# Design review: a nanobody against a Streptomyces Imm1 family protein

## The starting design and how it sits

The starting design is a nanobody (VHH) modelled against an Imm1 family immunity protein from Streptomyces, of which the sequence shown may be one domain. All structures and binding outcomes here are computed predictions, not measurements.

Target: MVGEDGEHVESVLSVGVNSESGYGALIWWCEDASVERVAAAAGVEVAEHVWVSVNPSPPDRDPKVTSDPWCPSYFDRISALPLTEIRAAVEEYFRTGDGLRPSGIEWAKGNFNGEFYSDGK

Starting nanobody: QVQLVESGGALVQPGGSLRLSCAASGFTLSDSIARWYRQAPGKEREWVAGMYIKTGTTSYEDSVKGRFTISRDDARNTVYLQMNSLKPEDTAVYYCNVLDKILYWGQGTQVTVSS

In silico complex, binder last:
């Protein structure tokens, strides 16, 4: 592998966990330097936004996954995934090393604090 | 342009029933997660019911289970909340909420349960 030291993935996968409830949630975004590579691989919209995990079958009760340690705020329950799915997503992210969003879960636009992006409500 | 419009809020006596509607325009409710929230005066907005439209899977907050039913009409691109056995504590503004790439909110419809 000649000259292969430049494959550093410049994205962030932020993981919130509540081990007591058994749920976690994910935030993903790419760093500015990687926007063009991510846009080519996954699309401009993916590269230009922050993404939050989605669970189409959310728990009936708020699993209280902390999204912001400075304020007592939680991810929306429809962001919360069982820890087995969180582990699988994190393992995929490290295994592939390409910095892209883990493919085994659903994503929606969000913010760095873990809230979904909203139309102003 | 995406828009969610709630309707059906009214004044009703305890024990009565109402059906709320949330009509979506600008997109098709197909892979969306639809939810109903409510906010009583001076309280935080709270989740009431949800449905994953693709599968029809539903979930409910404990205090409304057995009394409220979320449903849909694909032909009308509309989600409903059937509310039975209404109690004064159900008094609130009810909001439709749909996650479809981003989170959309409706304007709300007032439900008042009073004798």
């Amino acid at each position: 592998m000649v000259g292969e030291d430049g494959e550093h993935v410049e994205s962030v996968l932020s993981v919130g966990v509540n081990s007591e409830s058994g749920y976690g949630a994910l935030i993903w975004w790419c760093e500015d330097a990687s926007v063009e590579r991510v846009a080519a691989a996954a699309g401009v919209e993916v590269a230009e936004h922050v993404w939050v995990s989605v669970n189409p079958s959310p728990p009936d009760r708020d699993p209280k996954v902390t999204s912001d340690p400075w304020c007592p705020s939680y991810f929306d329950r429809i962001s919360a995934l069982p820890l087995t799915e969180i582990r699988a997503a994190v393992e995929e992210y490290f295994r592939t090393g390409d910095g892209l969003r883990p493919s085994g879960i659903e994503w929606a636009k969000g913010n760095f604090n873990g809230e979904f992006y909203s139309d102003g409500k | 342009q995406v828009q969610l419009v709630e309707s059906g809020g009214a004044l009703v006596q305890p024990g009565g029933s109402l059906r709320l509607s949330c009509a979506a325009s600008g997109f098709t409710l197909s892979d969306s997660i639809a939810r109903w929230y409510r906010q009583a005066p001076g309280k935080e907005r709270e989740w009431v019911a949800g449905m994953y439209i693709k599968t029809g899977t539903t979930s409910y907050e404990d205090s409304v289970k057995g009394r409220f039913t979320i449903s849909r009409d694909d032909a009308r691109n509309t989600v409903y909340l059937q509310m039975n056995s209404l109690k004064p504590e159900d008094t609130a503004v009810y909001y439709c909420n749909v996650l479809d790439k981003i989170l959309y909110w409706g304007q709300g419809t007032q439900v008042t349960v009073s004798s």

Residues are numbered sequentially along each chain, without an antibody numbering scheme.

The nanobody's CDR3 lies along the target like an extra strand. Its Lys101 makes backbone hydrogen bonds with the target's Lys109, and its Leu103 with the target's Tyr117 and Asp119, while its Leu99, Ile102 and Leu103 side chains supply hydrophobic packing. In CDR1, Ile33 rests on the target's Pro56 and Ile78, and Arg35 forms a salt bridge with the target's Asp76. The framework also takes part: Trp47 lies against the target's Arg77, and Asp62 and Lys65 pair with the target's Arg61 and Asp60, respectively.

Each variant mutates the template, meaning the best design so far, and is compared with it.

## The CDR1 salt bridge and the CDR3 strand

Engineered into the template, the CDR1 mutation arginine 35 to tyrosine loosens predicted binding. The arginine pairs with the target's Asp76 and leans on its Ile78, whereas the variant has no reliable docked position. A rigid aromatic ring may fit poorly where a flexible chain lay. The starting design remains the template.

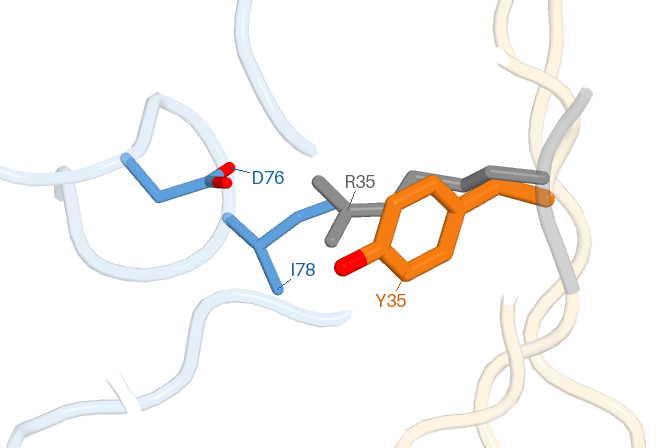
Arginine 35 to tyrosine beside the target's Asp76 and Ile78, with the old side chain in gray, the new one in orange and target residues in blue. Throughout, dashed lines are the polar contacts of just the one model drawn; only those that persist from model to model count as bonds in the text.

For predicted binding, lysine 101 to tyrosine in CDR3 is strongly detrimental. The lysine meets the target's Lys109 through backbone hydrogen bonding, which tyrosine could in principle keep, yet the variant cannot be placed with confidence. The contacts do not explain this loss, and lysine stays.

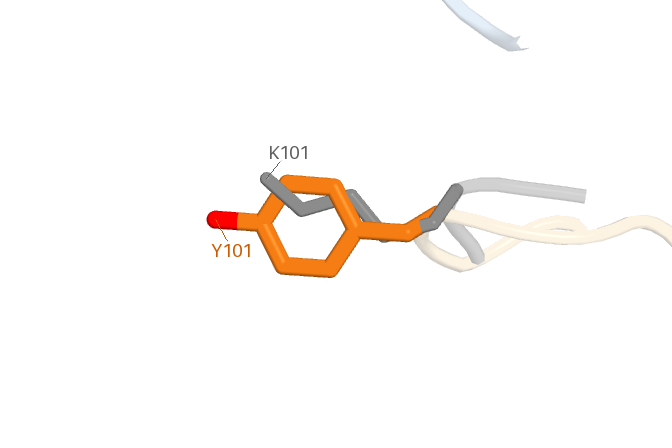
Lysine 101 to tyrosine, superimposed on the template's pose, with no target residue near enough to be drawn.

When introduced into CDR3, isoleucine 102 to alanine severely impairs modelled binding. The isoleucine lies against the target's Lys109 and Tyr117, whose hydrocarbon chain and ring suit a nonpolar partner. Alanine is probably too small to cover that surface, and no dependable complex emerges. The mutation is dropped.

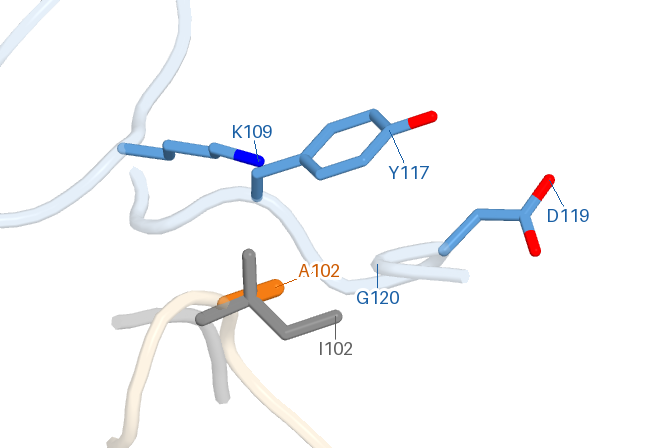
Isoleucine 102 to alanine with the target's Lys109, Tyr117, Asp119 and Gly120.

The outcome of arginine 35 to lysine together with leucine 99 to phenylalanine is a large loss of predicted binding, and the pose becomes uncertain. Lysine keeps the charge facing the target's Asp76 but has a shorter reach. In CDR3, Leu99 nestles among the target's Val54, Ile78, Ala108 and Phe116, where a ring could be too bulky. Either mutation could be responsible, and neither is kept.

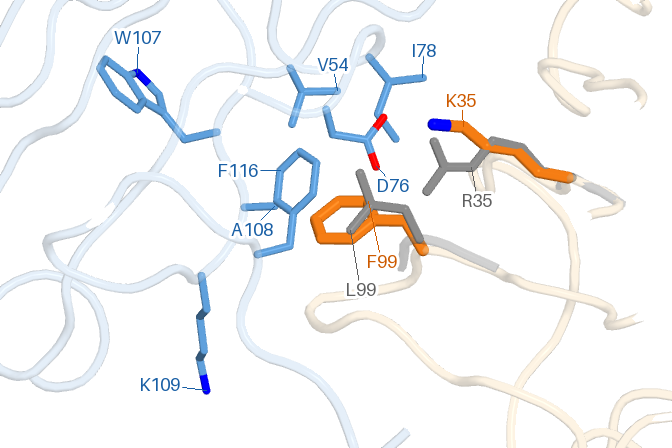
Arginine 35 to lysine and leucine 99 to phenylalanine, superimposed on the template's pose, with the target's Val54, Asp76, Ile78, Ala108 and Phe116 among the residues drawn.

## CDR1, CDR2 and the target's short helix

Carrying arginine 35 to asparagine and, in CDR2, threonine 55 to alanine, the modelled complex appears more stable than the template. Position 35 gives up the target's Asp76 and Ile78 and instead hydrogen-bonds to the target's Arg77. Ala55 touches the target's Ser57, where threonine had no consistent partner.

The surroundings shift too. The nanobody's Tyr52 moves from the target's Pro56 to Pro58 and gains a hydrogen bond to Arg77, and its Trp47 now meets the target's Asp60. Its Lys65 loses the salt bridge to that aspartate, and its Leu99 leaves the target's Ile78. The interface seems to resettle around the target's Arg77, though neither mutation can be credited alone. This variant becomes the template.

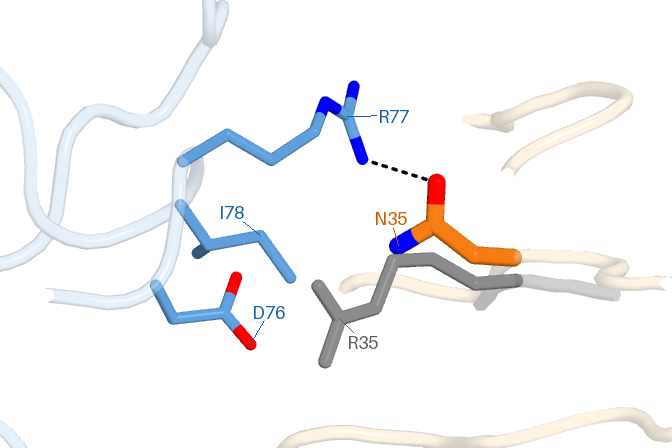
Arginine 35 to asparagine with the target's Asp76, Arg77 and Ile78.

The variant with tyrosine 52 to valine in CDR2 and leucine 103 to serine in CDR3 has far lower predicted affinity than the template. Valine lacks the ring that covers the target's Pro58 and the hydroxyl that reaches its Arg77. Serine offers little to replace leucine against the target's Phe116. Either loss might account for the poorly defined complex, and both mutations are discarded.

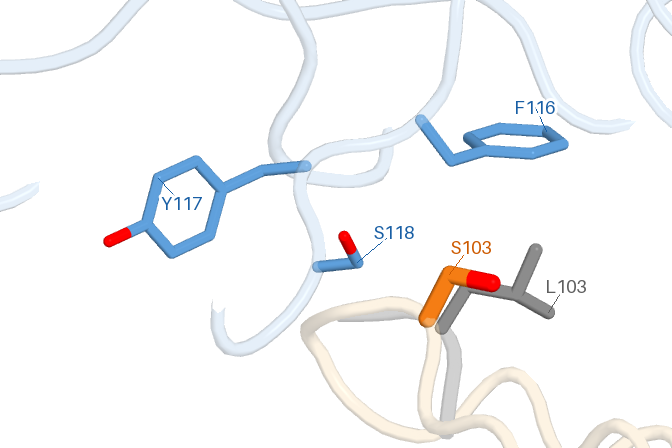
Leucine 103 to serine with the target's Phe116, Tyr117 and Ser118.

Built into the template, isoleucine 33 to proline greatly loosens predicted binding, leaving no trustworthy pose. This CDR1 isoleucine makes hydrophobic contact with the target's Ile78. Proline has less reach and constrains the backbone, so it may both withdraw that contact and distort the loop. Isoleucine stays.

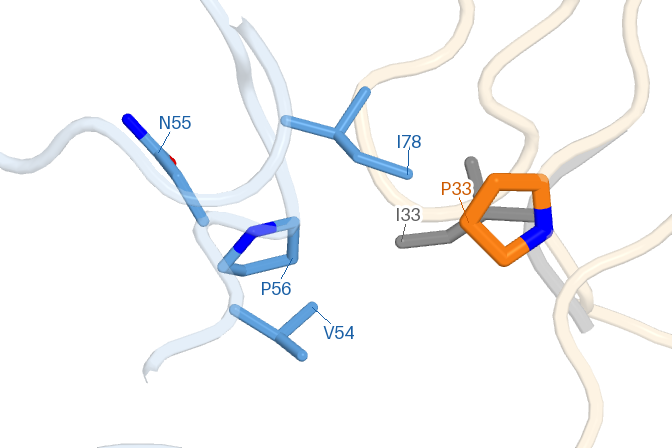
Isoleucine 33 to proline with the target's Val54, Asn55, Pro56 and Ile78.

For computed binding, asparagine 35 to phenylalanine is highly detrimental. The ring cannot reproduce the asparagine's hydrogen bond to the target's Arg77, and the nanobody finds no convincing placement. Together with the tyrosine variant, this suggests that aromatic bulk suits the position poorly. The template is unchanged.

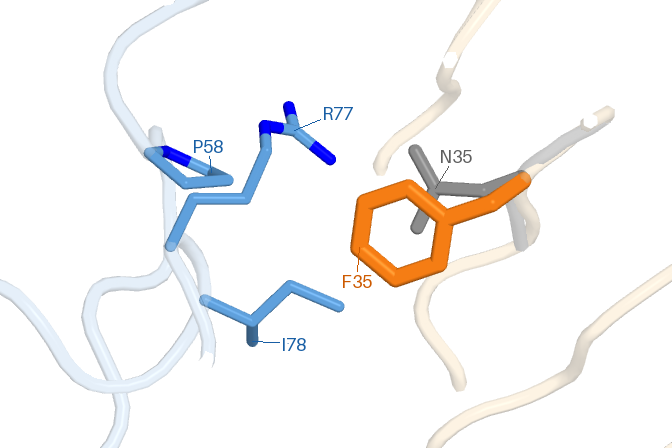
Asparagine 35 to phenylalanine, superimposed on the template's pose, with the target's Pro58, Arg77 and Ile78.

When introduced at the same site, asparagine 35 to aspartate has no real effect on predicted binding. The hydrogen bond to the target's Arg77 becomes a salt bridge, with almost no change in side-chain shape. A short polar group appears sufficient, perhaps because the cost of stripping water from a charge offsets the added attraction. The template keeps asparagine.

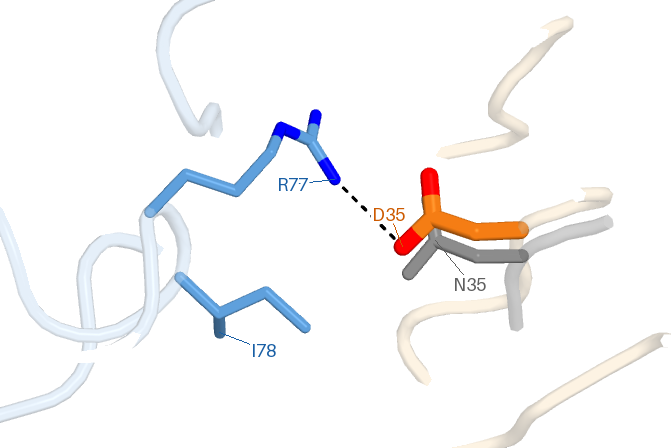
Asparagine 35 to aspartate with the target's Arg77 and Ile78.

## CDR3 against the target's strand and C-terminal loop

The outcome of isoleucine 102 to proline is a steep loss of predicted binding, with no settled pose. Besides replacing the side chain that covers the target's Lys109 and Tyr117, proline restricts the backbone between the nanobody's Lys101 and Leu103. Both neighbors use their backbones to bond to the target, so a kink here is plausibly costly. The mutation is set aside.

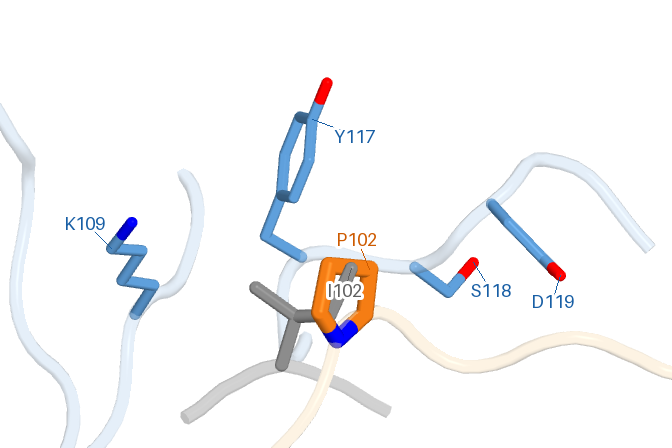
Isoleucine 102 to proline, superimposed on the template's pose, with the target's Lys109, Tyr117, Ser118 and Asp119.

Carrying leucine 103 to phenylalanine, the modelled complex appears much less stable than the template. Leucine sits against the target's Phe116 while its backbone pairs with the target's Tyr117. The variant's position is too uncertain to show any ring stacking, and the larger, stiffer side chain may keep the backbones from meeting. Leucine is retained.

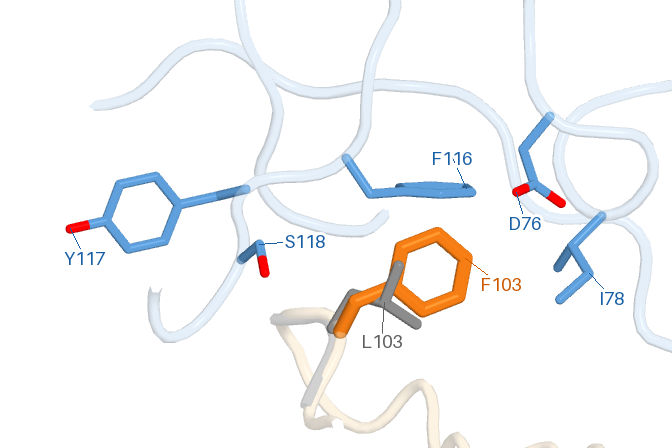
Leucine 103 to phenylalanine with the target's Asp76, Ile78, Phe116, Tyr117 and Ser118.

The isoleucine 102 to phenylalanine variant has much lower predicted affinity than the template, and its docking is unresolved. Phenylalanine offers ample nonpolar surface to the target's Lys109 and Tyr117, so hydrophobicity alone seems insufficient. With alanine and proline also faring badly, isoleucine's size and strand-favoring branched shape probably both matter. It stays in place.

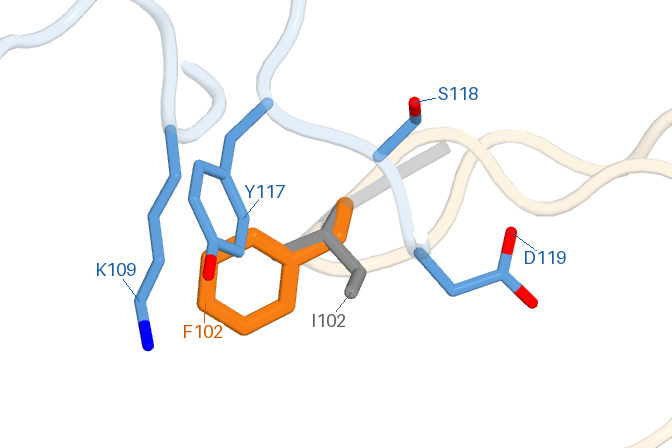
Isoleucine 102 to phenylalanine, superimposed on the template's pose, with the target's Lys109, Tyr117, Ser118 and Asp119.

## The edge of CDR2

Engineered into the template, serine 59 to proline tightens predicted binding. The serine hydrogen-bonds to the target's Asp60, whereas proline only grazes that residue, so the contacts do not account for the gain. Proline may stiffen this end of CDR2 in a useful shape, but that is conjecture. This variant becomes the template.

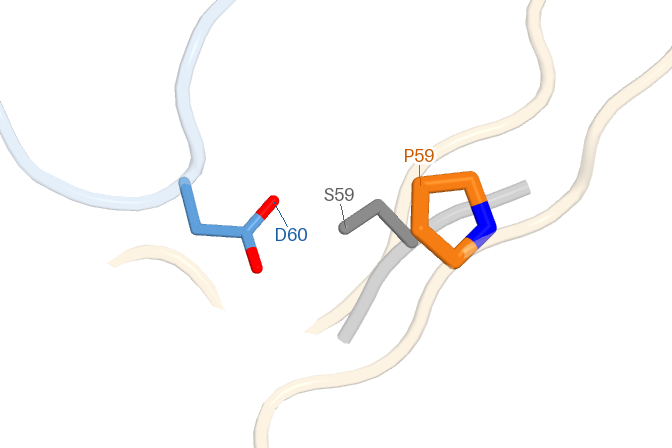
Serine 59 to proline with the target's Asp60.

## The nonpolar faces of CDR3 and CDR1

For predicted binding, asparagine 97 to isoleucine combined with leucine 103 to histidine is strongly detrimental. Asn97, at the base of CDR3, has no lasting contact with the target, though replacing it could alter the loop. Histidine presents a polar ring where leucine meets the target's Phe116. The lack of a credible pose echoes phenylalanine at 103, but the two mutations cannot be separated. Neither is carried forward.

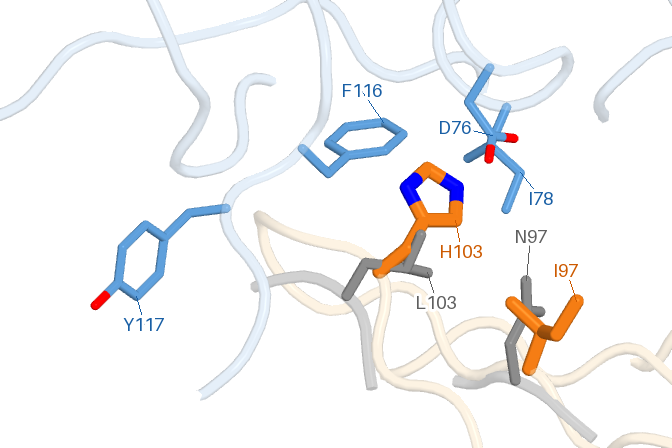
Asparagine 97 to isoleucine and leucine 103 to histidine, superimposed on the template's pose, with the target's Asp76, Ile78, Phe116 and Tyr117.

When introduced alone, leucine 103 to methionine leaves modelled binding about the same. Methionine preserves the packing against the target's Phe116 and the backbone bonds to its Tyr117 and Ser118. It also pairs backbones with the target's Asp119, which the nanobody's Ile102 now touches, without evident benefit. A flexible nonpolar chain of roughly leucine's size seems to be what fits. The template keeps leucine.

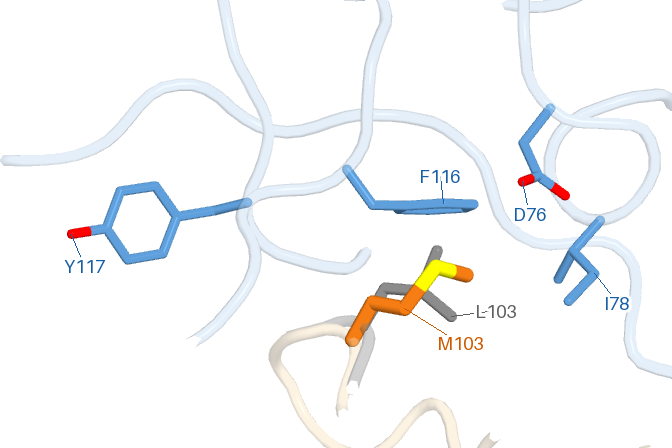
Leucine 103 to methionine with the target's Asp76, Ile78, Phe116 and Tyr117.

The outcome of asparagine 35 to methionine with isoleucine 102 to leucine is a large loss of predicted binding, and no clear binding mode remains. Methionine is a poor substitute for the amide that bonds to the target's Arg77. Leucine matches isoleucine in volume but branches farther from the backbone, which may change its fit against the target's Lys109 and Tyr117. The share of each is unknown, and both are dropped.

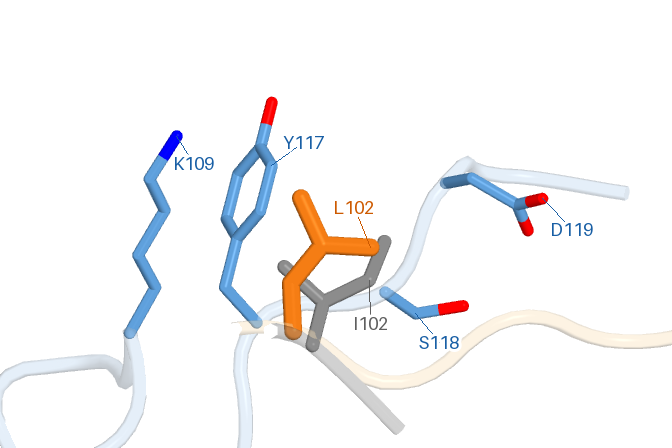
Isoleucine 102 to leucine with the target's Lys109, Tyr117, Ser118 and Asp119.

Carrying isoleucine 33 to valine, the modelled complex appears less stable than the template. Valine still meets the target's Ile78 but trades the target's Pro56 for Pro58. One carbon smaller, it probably fills the space less fully, consistent with the greater loss for proline. Isoleucine is kept.

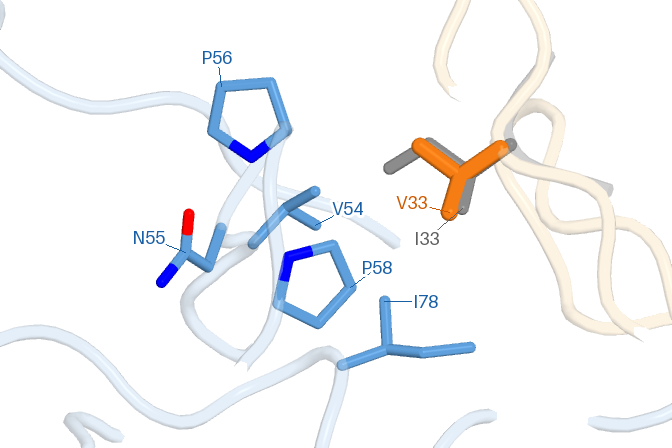
Isoleucine 33 to valine with the target's Val54, Asn55, Pro56, Pro58 and Ile78.

## The whole interface

The best design carries arginine 35 to asparagine, threonine 55 to alanine and serine 59 to proline. Its predicted binding is far better than the starting design's, although confidence in the modelled interface is only moderate.

Final nanobody: QVQLVESGGALVQPGGSLRLSCAASGFTLSDSIANWYRQAPGKEREWVAGMYIKAGTTPYEDSVKGRFTISRDDARNTVYLQMNSLKPEDTAVYYCNVLDKILYWGQGTQVTVSS

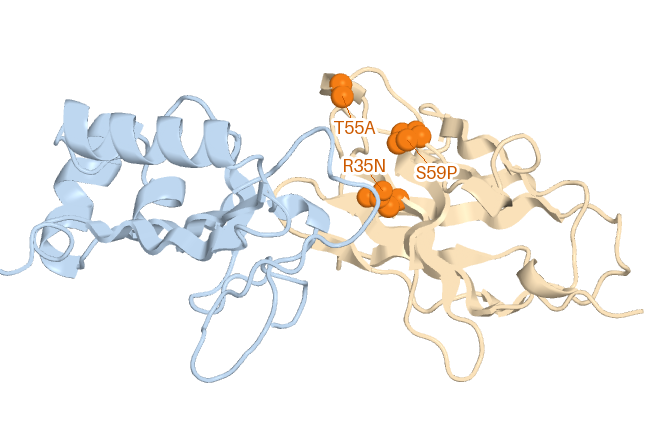
The whole final complex, with the target in pale blue, the nanobody in pale orange and side chains that differ from the start as orange spheres.

The predictions favor a CDR3 that pairs backbones with the target's Lys109 and Tyr117 and presents closely fitting aliphatic side chains. That means isoleucine at 102 against those same residues, and leucine or methionine at 103 against the target's Phe116. Leu99, facing the target's Val54, Ala108 and Phe116, is worth keeping, though it is never varied alone. Lysine is preferred to tyrosine at 101 for reasons that remain unclear.

Around the target's Arg77, the predictions favor a short polar residue at 35, either asparagine or aspartate, alongside the nanobody's hydrogen-bonding Tyr37 and Tyr52 and its Trp47. Isoleucine suits position 33 against the target's Pro56 and Ile78. In CDR2, the favored design has Pro59, Ala55 against the target's Ser57, and Lys54 in a salt bridge with the target's Glu106, though the separate value of the latter two is untested.

The predictions disfavor aromatic rings at nanobody positions 35, 101, 102 and 103, proline at 33 or 102, and smaller side chains in place of either isoleucine. Against this target, they reward shape and fit more consistently than added bulk or extra salt bridges.